Scientist: The target is a gammaproteobacterial homolog of the tellurite resistance protein TehB, and the design is a 70-residue minibinder.

Target sequence: MSVTHASTVTPAALITEFAWPNSCFDGLKVLDLACGSGRNGLWFLAQGAEVTFIDRDLSAMSHMEHINAHKYQWDLEAEAAPSLPIEQYDIVLVFNYLHRPLWPQIISAVKATGVIVYETFTAQQAQIGRPRNPDFLLTENELKSVFANWQSLHYFEGQLCDPQSTSISYKAQLIARKPKT

Starting binder: NKREKRVKELADEIMRIYSKGGYPPKTVRLMGKYFEKAAKKKEDDFLENISDDELGEAAHQALISVLSNN

Computed backbone of the complex, before any changes:
Amino acid sequence: MSVTHASTVTPAALITEFAWPNSCFDGLKVLDLACGSGRNGLWFLAQGAEVTFIDRDLSAMSHMEHINAHKYQWDLEAEAAPSLPIEQYDIVLVFNYLHRPLWPQIISAVKATGVIVYETFTAQQAQIGRPRNPDFLLTENELKSVFANWQSLHYFEGQLCDPQSTSISYKAQLIARKPKT
Amino acid sequence: NKREKRVKELADEIMRIYSKGGYPPKTVRLMGKYFEKAAKKKEDDFLENISDDELGEAAHQALISVLSNN
Repeated sequence: MSVTHASTVTPAALITEFAWPNSCFDGLKVLDLACGSGRNGLWFLAQGAEVTFIDRDLSAMSHMEHINAHKYQWDLEAEAAPSLPIEQYDIVLVFNYLHRPLWPQIISAVKATGVIVYETFTAQQAQIGRPRNPDFLLTENELKSVFANWQSLHYFEGQLCDPQSTSISYKAQLIARKPKT
Repeated sequence: NKREKRVKELADEIMRIYSKGGYPPKTVRLMGKYFEKAAKKKEDDFLENISDDELGEAAHQALISVLSNN
């Protein structure tokens, strides 16, 4: 399995290496937003979570059926797109996806005391590859600032190197808990 | 035989990767079984020359099959 393809079908290290307080995820609701292959949401589904998968292209998981899996093929950037439900998710996952107009809905979708897991490219990425469009690139400290009033559980911004592939990227990573109020 | 050995080698690689990814052991074991079943429909040249991308896709489809059949 190539390391570049493995990164698109296996769960992110940010998820698997985080010290989750849960021994399993039974009874928790997870949103895998812009899920692609579903690599991250499937990890939670395999451990008992109820997972909602949203992407404009669900072809990679089109034949998956599970009582705890809810699949919606939506273009989240279209004006006709349905709104995300308010305060529904214990965990929201956003990986390699940036659409700043959606941020208020993403924030609203997280339950009080719920957690967001957010990882995507920063501006330095344009120096080494895609994406190059500033609309898809976080600026310095931007993700930290958007969630400044949440409890930070993890934050990193800078160069990430996959030790097996030696592949380099520039990303911000955030895990944060939404305040009770 | 040579084909069986190659199929087990590929299944073991898939299981190693997903075990390190923190999937439950039962899920990983079943992924190996679903891969071996799917490999019966593949030509020997394909199995001998499978790219990493093709193996990753096969592993992903095995995971989907495991989760769909519980």

Where is the site?

Colleague: It spans the target's N-terminal stretch, a helix and neighboring loops. The structures and binding effects, however plausible, are computed rather than measured. Each mutation is made in the binder's parent sequence, meaning the best design so far.

Scientist: Loop residue Y23 rests against target P11, W43 and A46. Would Y23I be worth keeping?

Colleague: No, predicted binding declines sharply. The mutant has no reliable placement on the target, perhaps because a short, branched side chain cannot replace a broad ring.

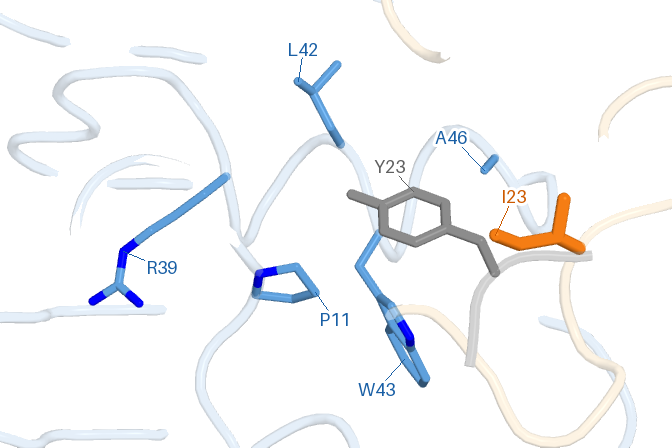
Y23I near target P11, W43 and A46, with the old side chain gray, the new one orange and target residues blue. The close-ups each come from a single predicted structure, whose polar contacts are dashed; the text counts only contacts that most of the models share.

Scientist: In helix 4, the backbone of E57 hydrogen-bonds to target H5. Would E57Q be expected to raise or lower binding?

Colleague: Lower it, most likely. Q57 only grazes target V9. The backbone bonds from binder positions 53 and 57 to target H5 disappear, and binder I17 and D52 leave target M1. Removing the charge may shift the target's N-terminal stretch.

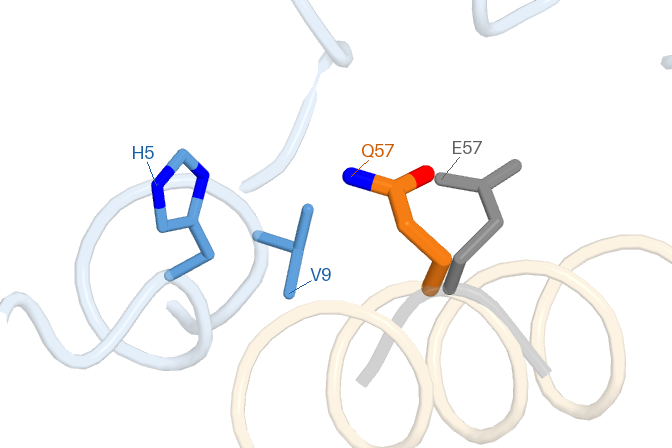
E57Q with target H5 and V9.

Scientist: D52, in the same helix, touches target M1 and S2 and hydrogen-bonds to the S2 backbone. Is D52A a stronger binder?

Colleague: Yes, it is predicted to be stronger, and it becomes the parent sequence. A52 meets target V3 instead, although binder I17 loses target M1, and binder D53 and E57 lose their backbone bonds to target H5. A methyl group may suit this partly nonpolar stretch better than a carboxylate.

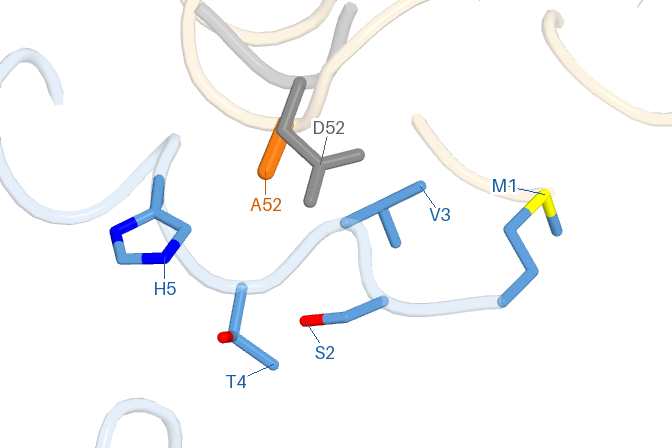
D52A with target M1, S2, V3 and H5.

Scientist: S68, in helix 4, hydrogen-bonds to the backbone of target E65. Is S68Q worth adopting?

Colleague: No, computed binding declines. Glutamine retains the bond and adds packing against E65, while binder I64 gains target M61, so the contacts don't explain the loss.

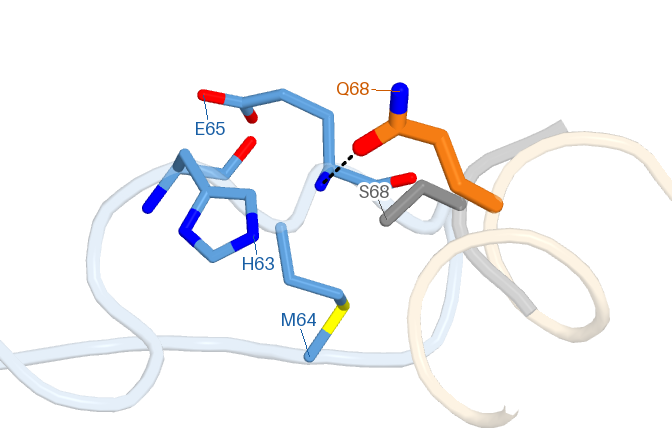
S68Q with target H63, M64 and E65.

Scientist: Would S68K, replacing that same bonded serine, raise or lower predicted binding?

Colleague: Lower it. Lysine lies against target E65 without the hydrogen bond. Since both longer residues fare worse, a compact side chain may fit best here.

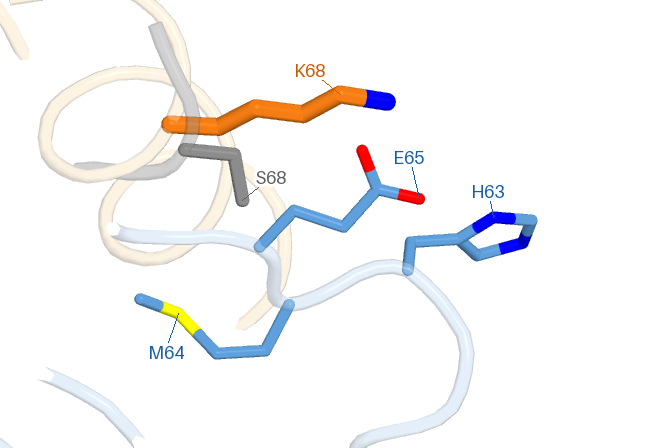
S68K with target H63, M64 and E65.

Scientist: H60, in helix 4, contacts target V9 and S37 and hydrogen-bonds to the S37 backbone. Does H60Q bind more strongly?

Colleague: No, it is modelled as weaker. Glutamine preserves the bond but loses the packing, suggesting that the ring itself contributes.

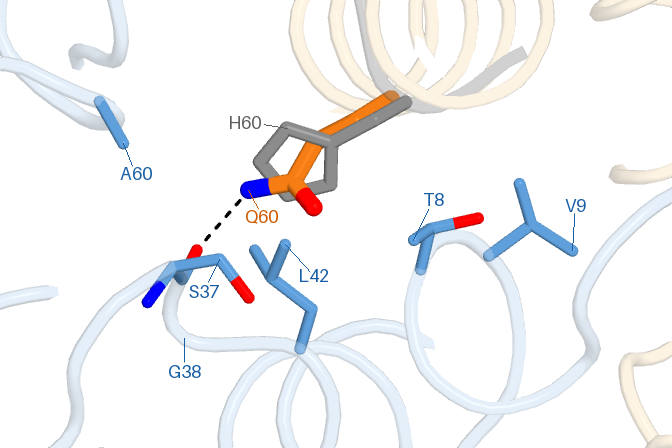
H60Q with target V9, S37 and L42.

Scientist: Would H60D be worth keeping at that V9 and S37 patch of the target?

Colleague: No, predicted binding falls steeply, and no dependable complex emerges. Aspartate lacks both the ring and a side-chain hydrogen-bond donor, and its charge is probably costly to bury.

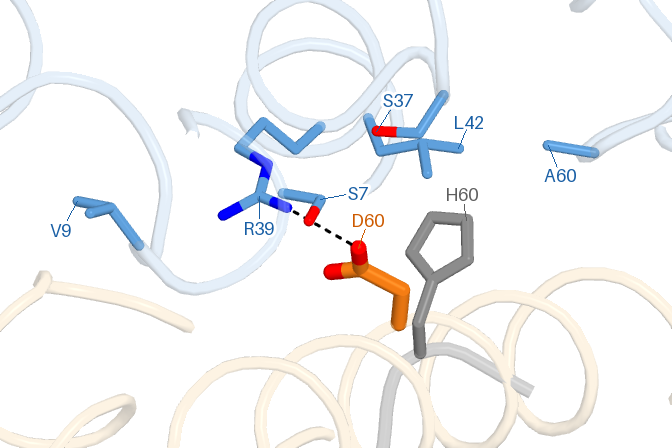
H60D with target V9, S37 and R39.

Scientist: R6, in helix 1, has no lasting contact with the target. Should R6V raise or lower binding?

Colleague: Neither; binding is expected to stay about the same. Valine makes no steady contact either, which may explain the tolerance, although binder Y18 loses touch with target T10. The parent sequence keeps R6.

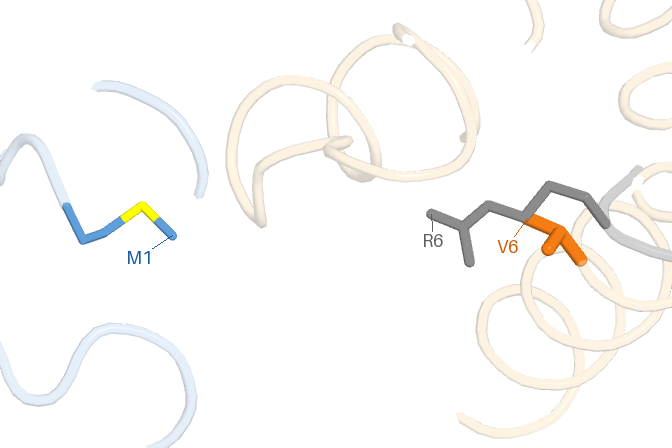
R6V with target M1.

Scientist: Loop residue G22 just brushes target W43 and Q47. Is the G22P mutant a stronger binder?

Colleague: No, it is predicted to be far weaker. Proline reaches target P11, T16 and W43, but binder P24 loses target A46. The loop may need a backbone shape that glycine allows and proline forbids.

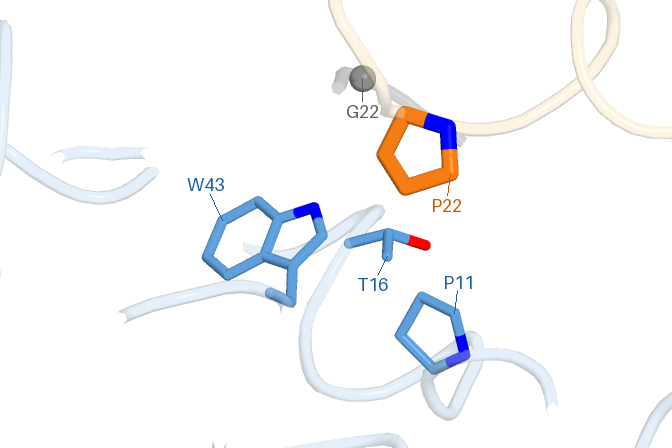
G22P with target P11, T16 and W43.

Scientist: Y18, in helix 1, leans on target T10. Would Y18L be worth adopting?

Colleague: No, modelled binding declines. Leucine contacts target V9 instead, as does binder A59, and binder H60 gains target A60. These additions apparently don't make up for the larger aromatic side chain.

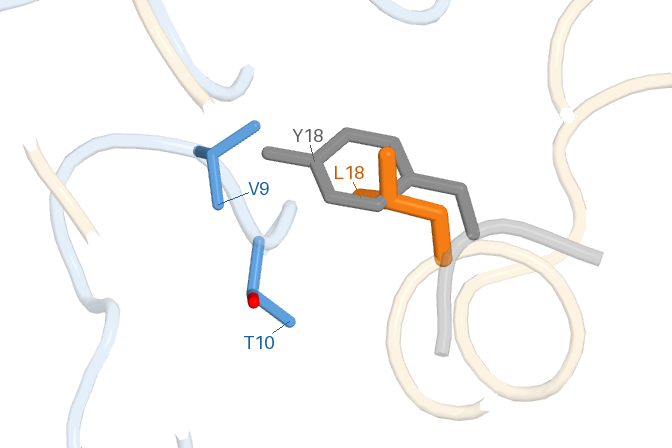
Y18L with target V9 and T10.

Scientist: L67, in helix 4, sits against target L42 and A46. Which way would L67S be expected to move binding?

Colleague: Down, by a lot. No convincing bound arrangement remains, probably because a small polar residue leaves that hydrophobic patch uncovered.

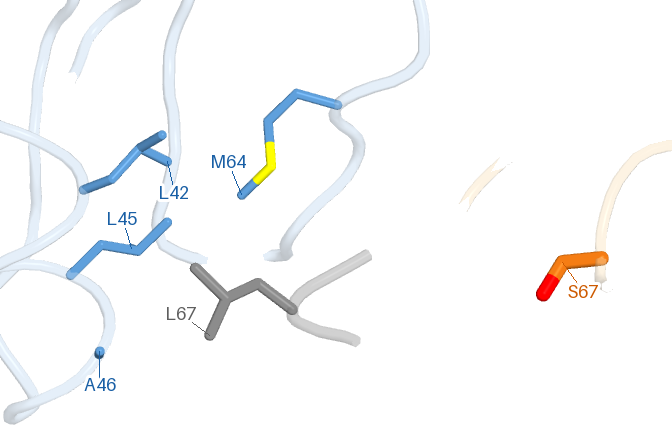
L67S laid onto the parent's pose, with target L42, L45, A46 and M64.

Scientist: Back at Y23, against target P11, W43 and A46, is Y23F a stronger binder?

Colleague: Yes, stronger in the prediction, so it joins D52A in the parent sequence. Phenylalanine touches the same residues, which suggests that the ring does the work and the hydroxyl is dispensable.

Scientist: Set that mutant aside for a moment, since Y23Q comes before it, on the parent with only D52A. Would swapping that tyrosine for glutamine be worth keeping?

Colleague: No, computed binding drops greatly, with no trustworthy placement. Like isoleucine, glutamine lacks the aromatic face this patch seems to need.

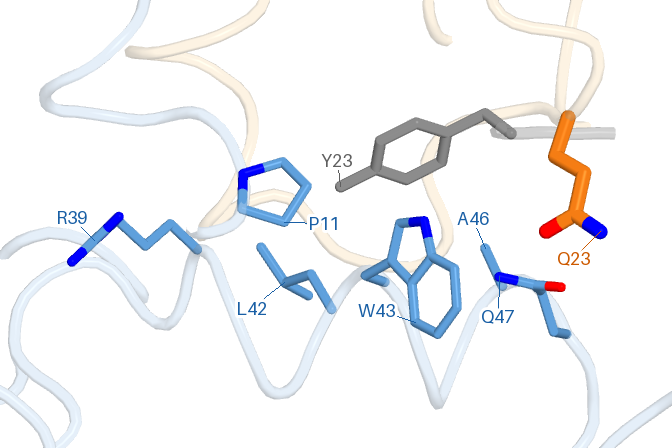
Y23Q laid onto the parent's pose, with target P11, W43 and A46.

Scientist: So Y23F is compared with that same tyrosine-bearing parent?

Colleague: Yes, and with its predicted gain, D52A+Y23F is carried forward from here.

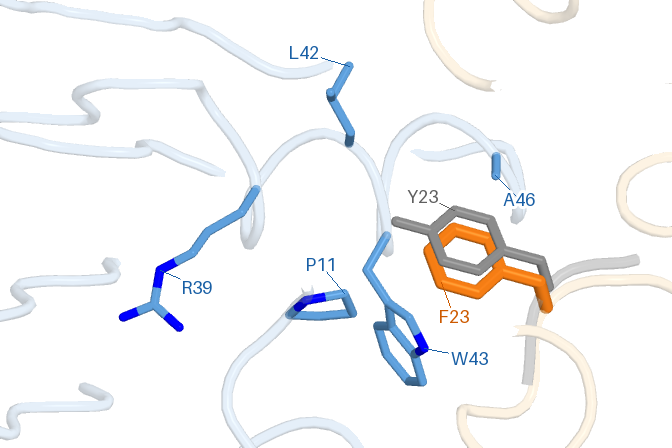
Y23F with target P11, W43 and A46.

Scientist: G21, at the end of helix 1, hydrogen-bonds through its backbone to target W43. Would G21F be expected to raise or lower binding?

Colleague: Raise it, most likely, and the parent sequence takes it on. The bond survives, the ring settles against target T10, P11 and T16, and binder I17 gains target V3. The benefit probably comes from burying more surface.

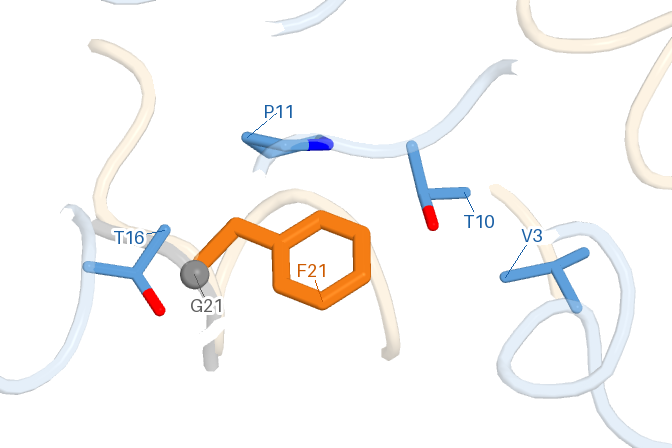
G21F with target V3, T10, P11 and T16.

Scientist: In this parent, L10 of helix 1 touches target M1. Is L10V a stronger binder?

Colleague: No, it is predicted to be much weaker. Valine has no steady target contact and binder I17 loses target V3, although binder Y18 gains target T10 and a bond to the V9 backbone, and binder L67 gains target M64. Leucine's reach may help hold the target's N-terminus, and valine is also less suited to helices.

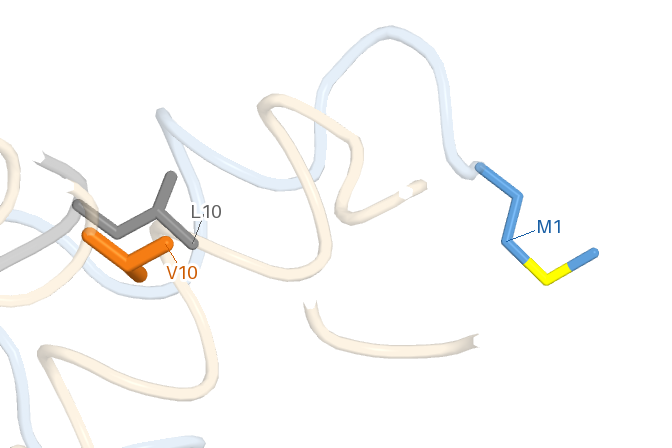
L10V with target M1.

Scientist: F23 covers target P11, W43 and A46. Would the reversal, F23Y, be worth adopting?

Colleague: Not especially; predicted binding barely changes, so F23 stays. Tyrosine makes the same contacts, which don't explain why phenylalanine's earlier advantage is absent with F21 present. Either ring seems to serve.

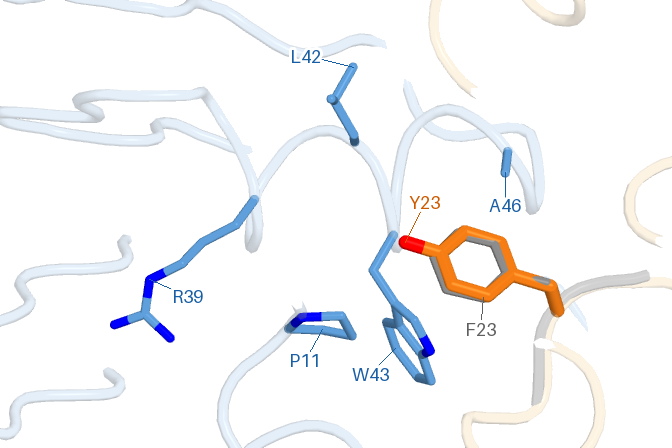
F23Y with target P11, W43 and A46.

Scientist: Loop residue P24 lies against target A46 and Q47. Should P24K raise or lower binding?

Colleague: Neither, in the prediction, and the parent sequence keeps proline. Lysine only skims those residues, so close packing here appears to matter little.

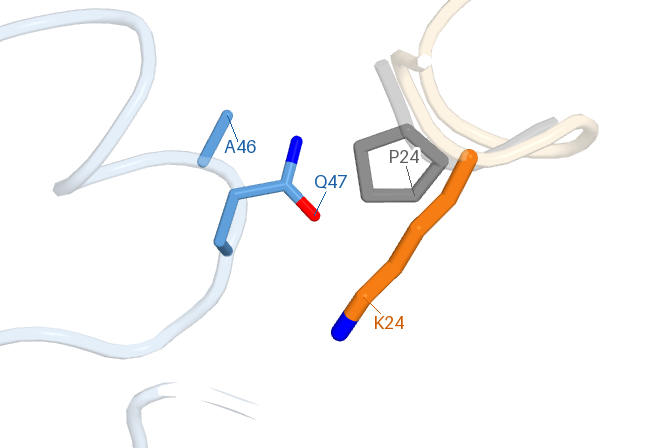
P24K with target A46 and Q47.

Scientist: Returning to L67, on target L42 and A46, is L67A a stronger binder?

Colleague: No, it is modelled as far weaker and finds no reliable position. Alanine is nonpolar and favors helices, yet fares badly like serine, pointing to a need for leucine's hydrophobic bulk.

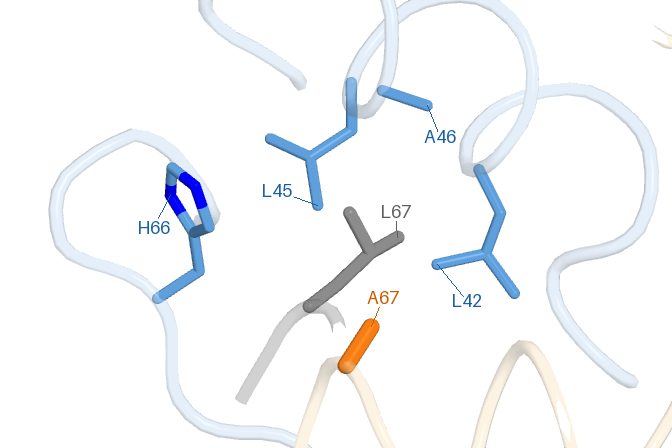
L67A laid onto the parent's pose, with target L42, L45 and A46.

Scientist: Which design is best overall?

Colleague: D52A+Y23F+G21F, which is predicted to bind far better than the start.

Its sequence: NKREKRVKELADEIMRIYSKFGFPPKTVRLMGKYFEKAAKKKEDDFLENISADELGEAAHQALISVLSNN

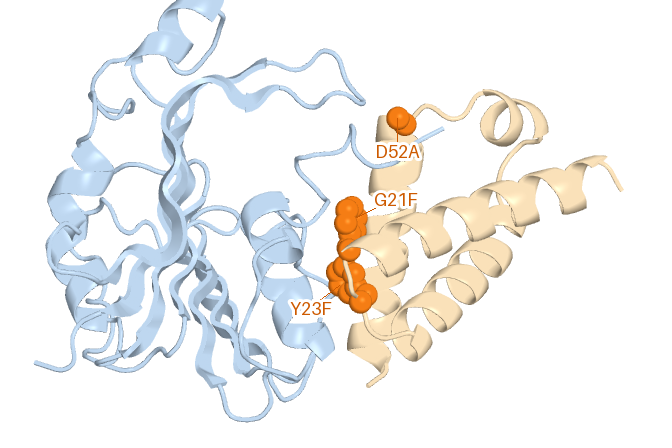
The final complex, with the target pale blue, the binder pale orange and side chains that differ from the start as orange spheres.

Scientist: What does this target want from a binder?

Colleague: The predictions favor aromatic rings around target P11: phenylalanine at binder position 21, also reaching target T10 and T16, and phenylalanine or tyrosine at 23, against target W43 and A46. They favor leucine at 67 over target L42 and A46, with binder L63 and I64 also covering L42, though their contribution is untested. Along the target's N-terminal stretch, they prefer leucine at 10 and alanine over aspartate at 52. Histidine at 60 and serine at 68 supply hydrogen bonds to the target's backbone.

They argue against proline at 22, nonaromatic residues at 23, shrinking 10 or 67, lengthening 68, and the replacements tried for binder Y18, E57 and H60. Binder positions 6 and 24 look more forgiving. Added contacts alone don't ensure better predicted binding.